# Designing a minibinder against a strand of an iron-molybdenum cofactor biosynthesis protein

The binder covered an exposed β-strand and the neighbouring loops of the dinitrogenase iron-molybdenum cofactor biosynthesis protein from unclassified Methanomassiliicoccales. This surface combined acidic side chains, a small hydrophobic patch and backbone groups available for strand pairing.

Target sequence: MVRLLVTAEGPTLDDLVEEDFGHARFLIVVDPETWEFEAHENIKKQTDMGHGIMTAENVARLKPDVVLTGYAGEHGRMKMQDLGIRMIMDEEGTVRDAVNGYIRRHLKK

Starting 67-residue minibinder: QRFSDDLTLVLIRKRRAPDGRAELTFAFRRNDDPDHIVVVTMSDGYPPNLTGAAIEEAARKAAALLQ

In silico complex, binder last:
Amino acid sequence: MVRLLVTAEGPTLDDLVEEDFGHARFLIVVDPETWEFEAHENIKKQTDMGHGIMTAENVARLKPDVVLTGYAGEHGRMKMQDLGIRMIMDEEGTVRDAVNGYIRRHLKK
Amino acid sequence: QRFSDDLTLVLIRKRRAPDGRAELTFAFRRNDDPDHIVVVTMSDGYPPNLTGAAIEEAARKAAALLQ
């Protein structure tokens, strides 16, 4: 099964995709086949790391196959690349919209 | 959304129960004790869109468990 993770402004499928990967408030793991989901607060640690790196590490702990997000700065992009996690940027609309868009583009048949 | 001054929402999980109804799980962190998590589970009756009212009810139940 594909585990999608969407960066989000709130904890539900009808909240908006977070425009800024590093400052995402929630990380929402969605099963696009069943639409079951878990919304996790993006916990910020007291560290010297930037927000993008910290978010990427929090994302990695949830073990997604693909991340759907808005804008991601260079440091967050580099960290996601280093972690080997596929990230699709420039998603807009609700979490539900982004997941439906992914299904339409990538999960036919 | 509406959380008590004492609680921060950290998790919402939506799963489908075997009978097809939705099962919602909410986890709240105590603001004065970050290692303490209060979990509330509620089932069915909510529309496909999770609402502020459902989150508010879960928060009230969580606060009651701390009394």

None of these binders was made or assayed, and all structures and binding effects are predictions.

Initially, the binder's second strand paired with the target's strand: binder Val10, Ile12 and Lys14 made backbone hydrogen bonds to target Glu41, Ala39 and Phe37, respectively. Binder Arg13 and Arg29 formed salt bridges with target Glu38 and Glu41.

Each mutant was built from and compared with the parent sequence, meaning the best design at that point. Residues belong to the binder unless marked as the target's.

## 1. L11E/I12W

L11E/I12W was predicted to be strongly deleterious. Leu11 had rested against target His40, and Ile12 against target Pro11 and Phe37. The mutant could not be placed reliably, but an added carboxylate may have been repelled by the acidic strand, or tryptophan may have been too bulky.

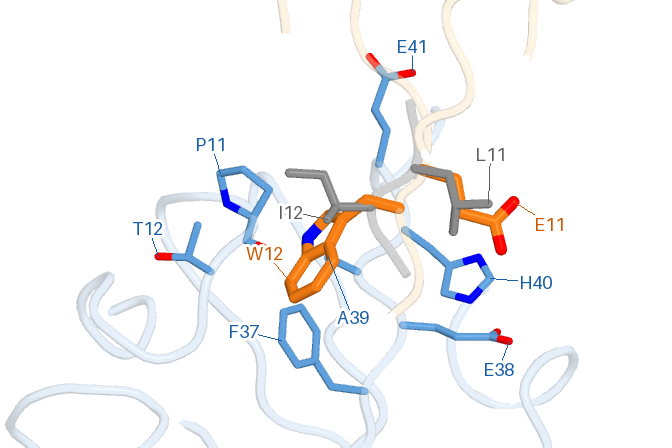
L11E/I12W overlaid on the parent's pose near target Pro11, Phe37 and His40, with old side chains gray, new ones orange and target residues blue. Here and below, any dashes link polar atoms that lie close in one sampled model; the text follows the consensus of the predictions, so the two can differ.

## 2. R15K/R29Y

R15K/R29Y ranked worse. Arg15 had lain against target Glu36, while Arg29 paired with target Glu41. No dependable pose emerged, although uncharged tyrosine could not have preserved that salt bridge.

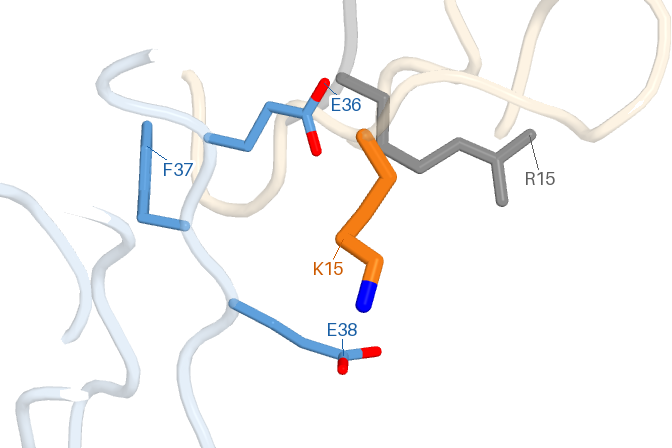
R15K beside target Glu36, Phe37 and Glu38.

## 3. L11W/I12V

L11W/I12V was predicted to impair binding. It enlarged the side chain on target His40 and shortened the one on target Pro11 and Phe37. With the resulting complex uncertain, neither change could be singled out.

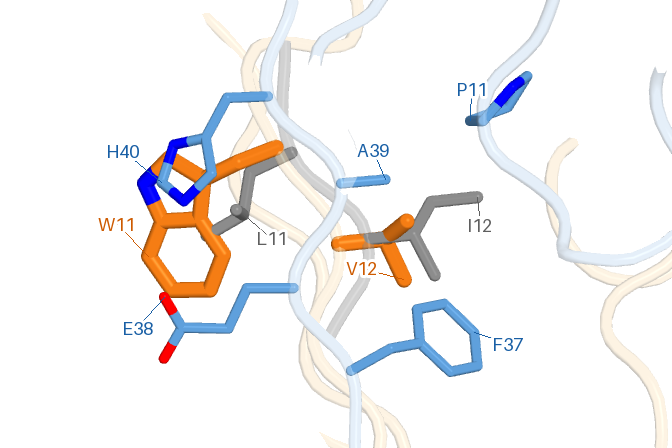
L11W/I12V near target Pro11, Phe37 and His40.

## 4. I12M/R29H

The I12M/R29H mutant ranked worse, and its binding geometry was unresolved. Flexible methionine may have suited target Pro11 and Phe37 less than branched isoleucine, and the shorter, mostly neutral histidine was unlikely to replace arginine opposite target Glu41.

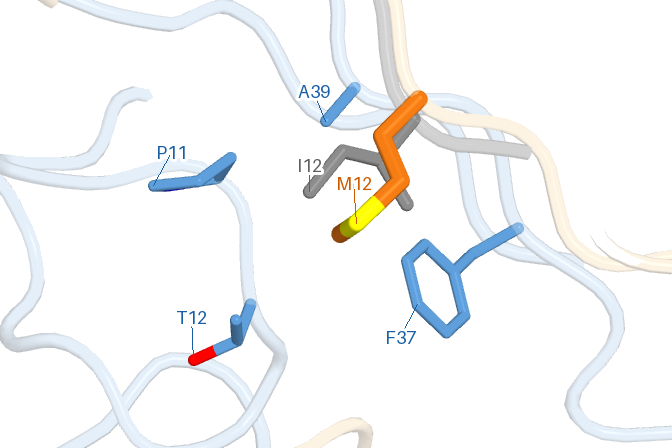
I12M near target Pro11, Phe37 and Ala39.

## 5. V10I/N49V

V10I/N49V was predicted to be deleterious. Val10 had contacted target Glu41, while Asn49, in a loop, touched target Asp14 and hydrogen-bonded to target Arg96. Valine's side chain cannot form such a bond, but no trustworthy model was available to confirm the cause.

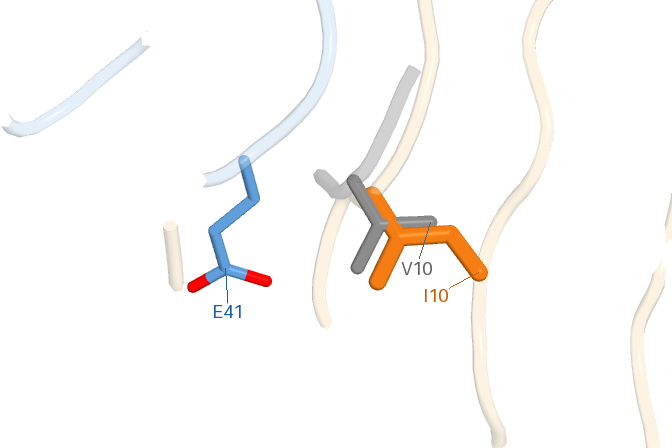
V10I beside target Glu41.

## 6. R13E/N49H

R13E/N49H ranked worse. The charge reversal plausibly turned attraction to target Glu38 into repulsion, and histidine may have disturbed the bond to target Arg96. The new contacts could not be established.

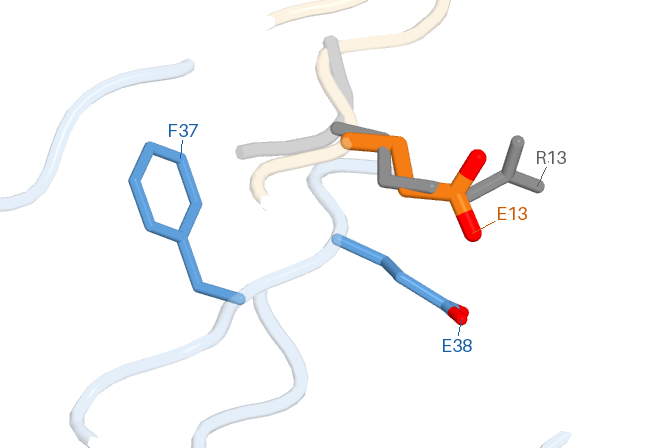
R13E beside target Phe37 and Glu38.

## 7. I12A/P48I

I12A/P48I was predicted to be neutral and was not kept. Ala12 retained the backbone bond to target Ala39 but no longer reached target Pro11 or Phe37, and position 48 lost a marginal contact with target Arg96. Leu50 now met target Phe37, perhaps compensating for the smaller side chain.

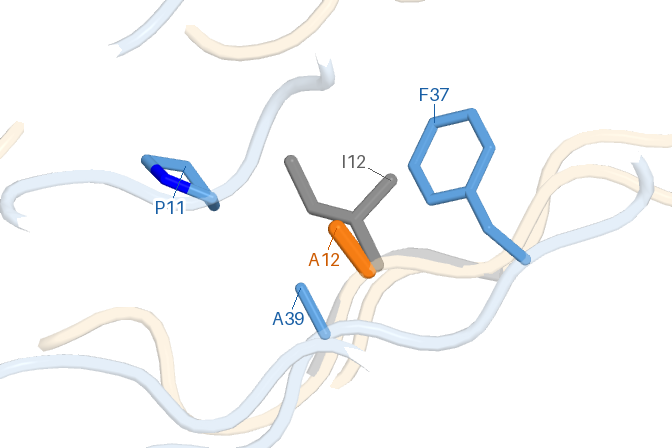
I12A with target Pro11, Phe37 and Ala39.

## 8. I12V/R15K

I12V/R15K ranked better and became the parent sequence. Val12 preserved the packing on target Pro11 and Phe37 and the bond to target Ala39, while Lys15 stayed against target Glu36. These unchanged contacts did not explain the gain. Both changes had appeared in poorer mutants, suggesting that their earlier partners, L11W and R29Y, were the liabilities.

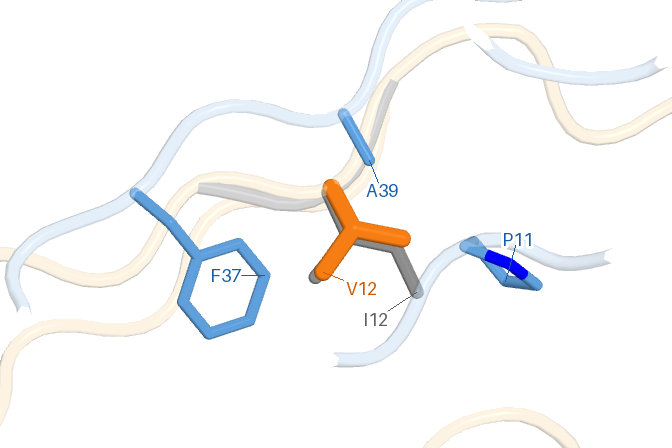
I12V with target Pro11, Phe37 and Ala39.

## 9. L11A/K15R

L11A/K15R was predicted to impair binding severely. Ala11 only grazed target Ala39 and His40, whereas Arg15 maintained the contact with target Glu36. Losing leucine's cover of the histidine was a likely cost, although the return to arginine may have contributed.

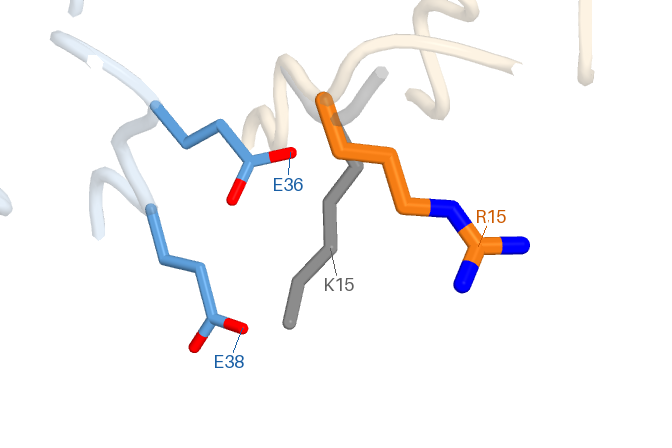
K15R near target Glu36 and Glu38.

## 10. L50F/I55Y

L50F/I55Y ranked far worse. In the parent sequence, Leu50 lay against target Phe37, and Ile55, in the helix, brushed target Pro11 and Thr12. Neither aromatic replacement held a lasting contact, possibly because the rings did not fit there.

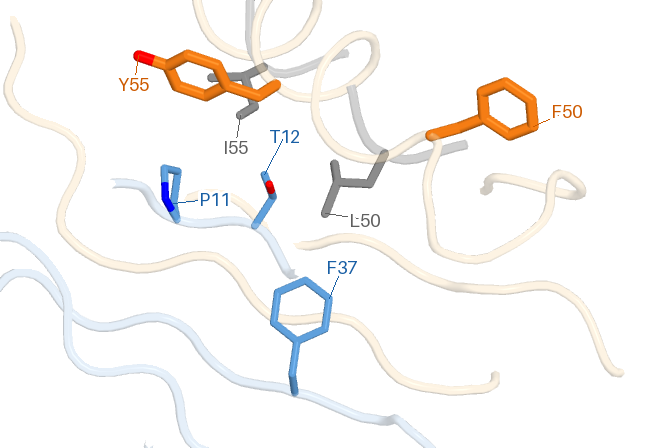
L50F/I55Y with target Pro11, Thr12 and Phe37.

## 11. L11F/K14M

L11F/K14M was predicted to be beneficial, and both changes were carried forward. Phe11 reached target Glu38 as well as His40, perhaps thanks to its broad, flat ring. Met14 kept lysine's backbone bond and packing with target Phe37, now with a nonpolar side chain. The helix also engaged: the Gly52 backbone hydrogen-bonded to target Asp14, and Ile55 settled against target Thr12 and Phe37.

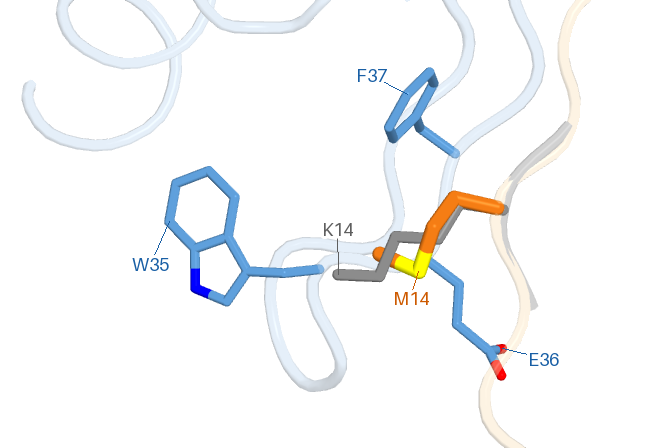
K14M beside target Trp35, Glu36 and Phe37.

## 12. R16K/T41V

R16K/T41V was predicted to improve binding and became the parent sequence. Like arginine, Lys16 hydrogen-bonded to the backbone of target Thr34 and made a backbone bond to target Glu36. Position 41 had no stable target contact before or after, and Leu9 lost its packing on target Pro11. The contacts left the improvement unexplained.

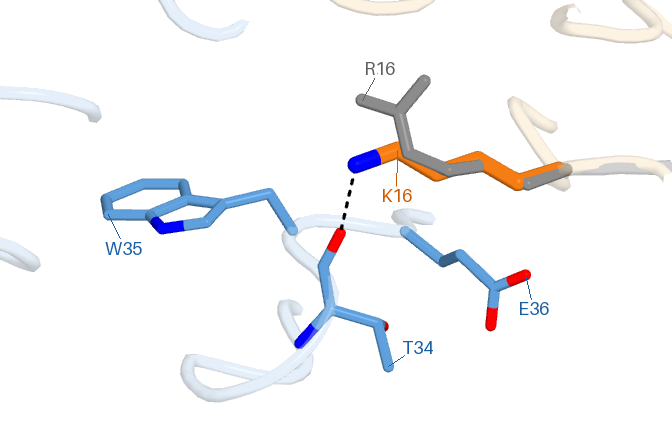
R16K beside target Thr34, Trp35 and Glu36.

## 13. F11L/E56A

F11L/E56A ranked worse. Alanine removed a negative charge near target Asp15, but Leu11 reached only target His40, giving up target Glu38. The Gly52 and Ile55 contacts also disappeared. New packing by Leu9 and Leu50 apparently did not make up for these losses.

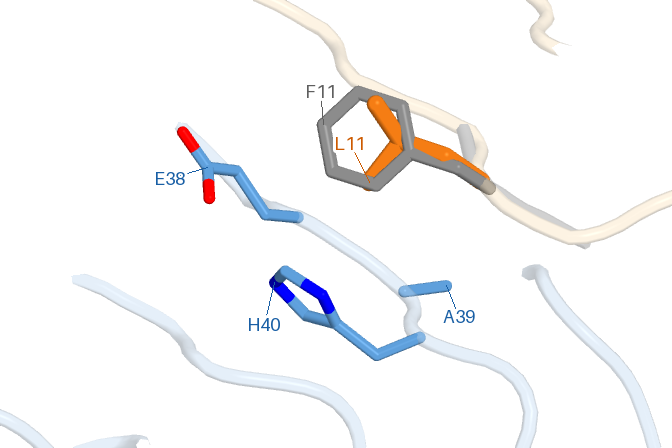
F11L with target Glu38, Ala39 and His40.

## 14. K15R/E56M

K15R/E56M was predicted to be deleterious. Arg15 still touched target Glu36, and Met56 removed the like-charge pairing with target Asp15 without forming a steady contact. Leu9 and Thr51 gained packing, but Gly52 and Ile55 disengaged, which may have mattered more.

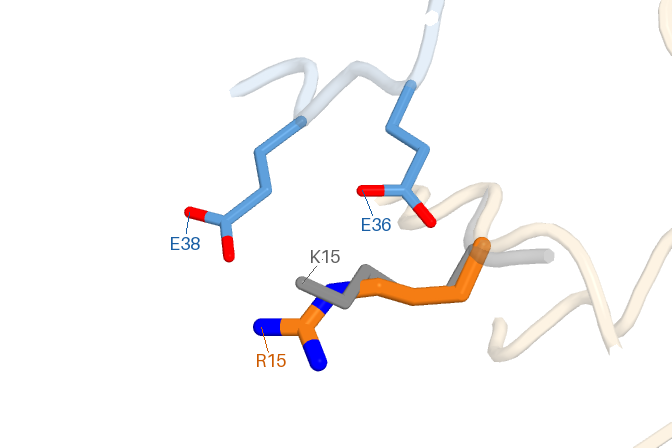
K15R alongside target Glu36 and Glu38.

## 15. Q1M/K15R

The Q1M/K15R mutant ranked worse. Met1 added target Pro11 to glutamine's contact with target Phe26, and Arg15 gained a salt bridge to target Glu38. These local gains were possibly outweighed by the loss, again, of the Gly52 and Ile55 contacts.

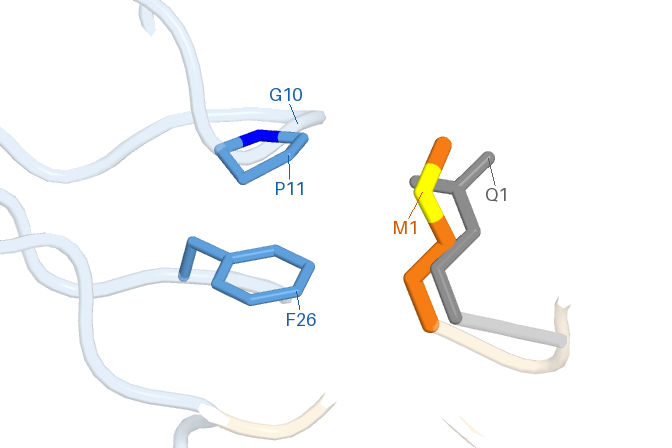
Q1M near target Gly10, Pro11 and Phe26.

## 16. K16P/E56M

K16P/E56M was predicted to be neutral, leaving the parent sequence in place. Proline, which cannot donate hydrogen bonds, lost those to target Thr34 and Glu36 and simply leaned on the latter. Met56 traded the like charge near target Asp15 for packing on target Pro11 and Thr12, so the effects may have cancelled.

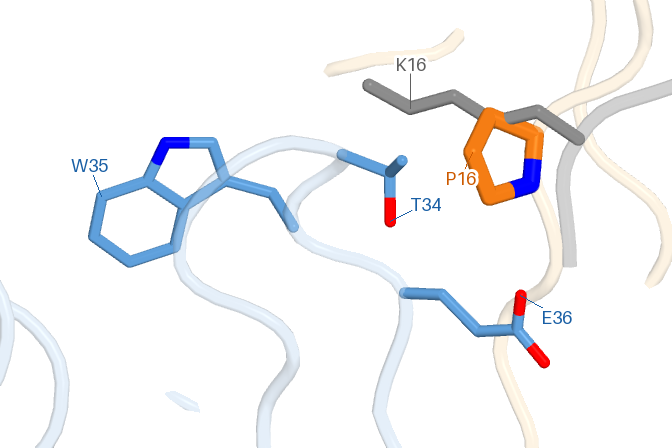
K16P beside target Thr34, Trp35 and Glu36.

## 17. Q1M/M14K

Q1M/M14K was predicted to impair binding. Met1 did not hold the contact with target Phe26, while Lys14 kept both interactions with target Phe37. The cost may have been partly indirect, since Lys16, Gly52 and Ile55 lost their respective contacts with target Thr34, Asp14 and Thr12.

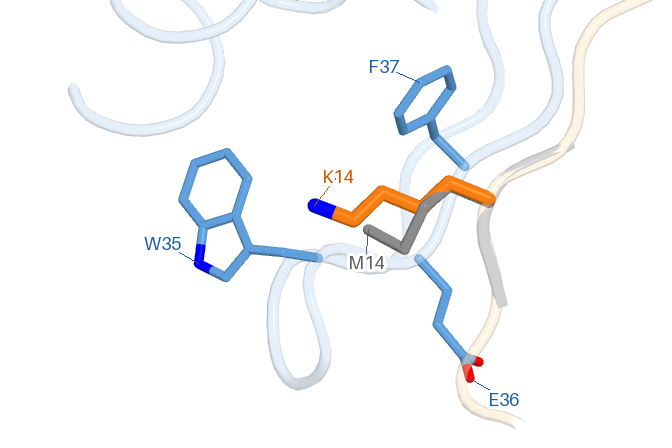
M14K beside target Trp35, Glu36 and Phe37.

## 18. Q1M/K16P

Q1M/K16P ranked worse. Met1 reached target Pro11 and Phe26, but Pro16 gave up lysine's hydrogen bonds. Unlike in the neutral K16P/E56M mutant, the Gly52 and Ile55 contacts were lost too, which may account for the difference.

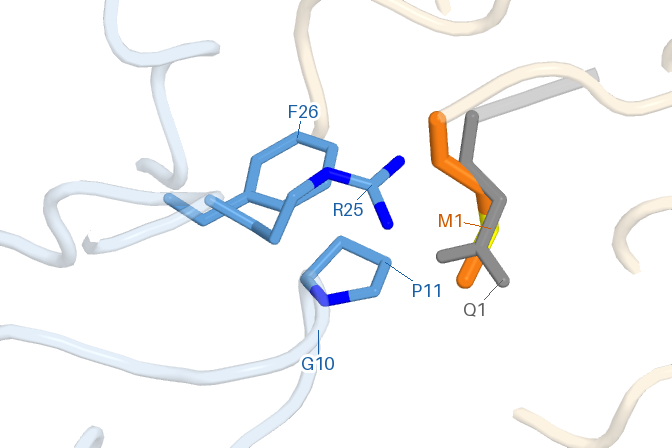
Q1M with target Pro11, Arg25 and Phe26.

## 19. K15R/T51D

K15R/T51D was predicted to be deleterious. Arg15 added a salt bridge to target Glu38 and a hydrogen bond to the backbone of target Phe37. Asp51 lost threonine's faint contact with target Asp14, perhaps through repulsion. Gly52 lost its bond to that same aspartate, and Val12 no longer packed against target Pro11 and Phe37.

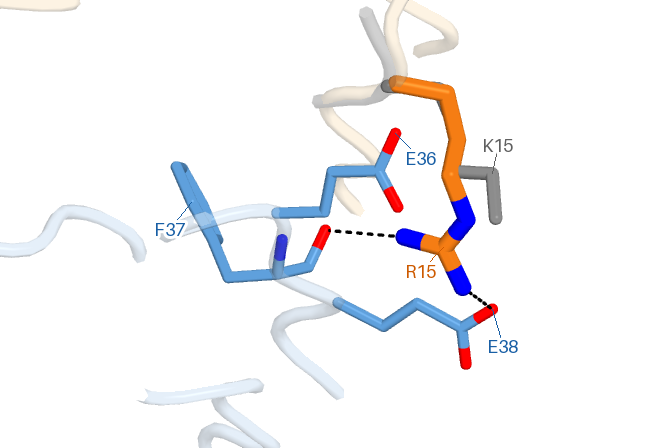
K15R with target Glu36, Phe37 and Glu38.

## The final design

The best design was mutant 12, carrying L11F/I12V/K14M/R15K/R16K/T41V. It ranked far better than the start, and its interface was predicted with confidence.

Final sequence: QRFSDDLTLVFVRMKKAPDGRAELTFAFRRNDDPDHIVVVVMSDGYPPNLTGAAIEEAARKAAALLQ

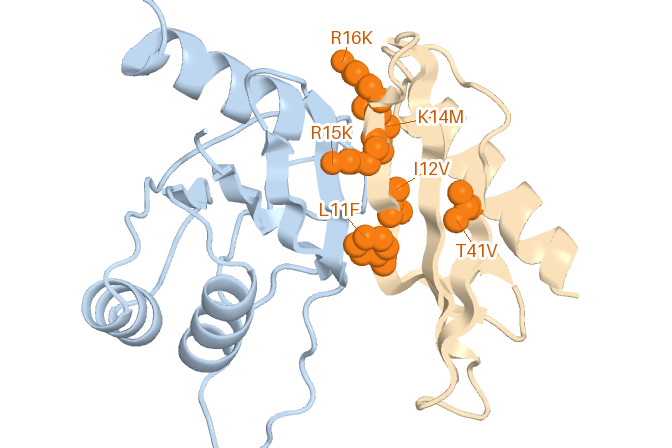
The final complex, with the target pale blue, the binder pale orange and side chains that differ from the start as orange spheres.

## What this target wants from a binder

The predictions favored a strand paired through positions 10, 12 and 14 to target Glu41, Ala39 and Phe37. The preferred combination placed phenylalanine at 11 across target Glu38 and His40, compact valine at 12 on target Pro11 and Phe37, and methionine at 14 against target Phe37. Basic residues complemented the acidic surface, with arginines at 13 and 29 for salt bridges and lysines at 15 and 16 near target Glu36. Because changes came in pairs, these individual preferences are inferences.

The predictions also favored a second foothold from the helix, with Gly52 bonded to target Asp14 and aliphatic Ile55 on target Thr12 and Phe37. Every mutant that lost the Gly52 bond ranked worse, even when it gained contacts elsewhere.

Changes to avoid, seen only in poorer mutants, included alanine, glutamate or tryptophan at 11, tryptophan or methionine at 12, aromatics at 50 and 55, aspartate at 51, methionine at 1, a return to arginine at 15, and replacement of Arg13 or Arg29.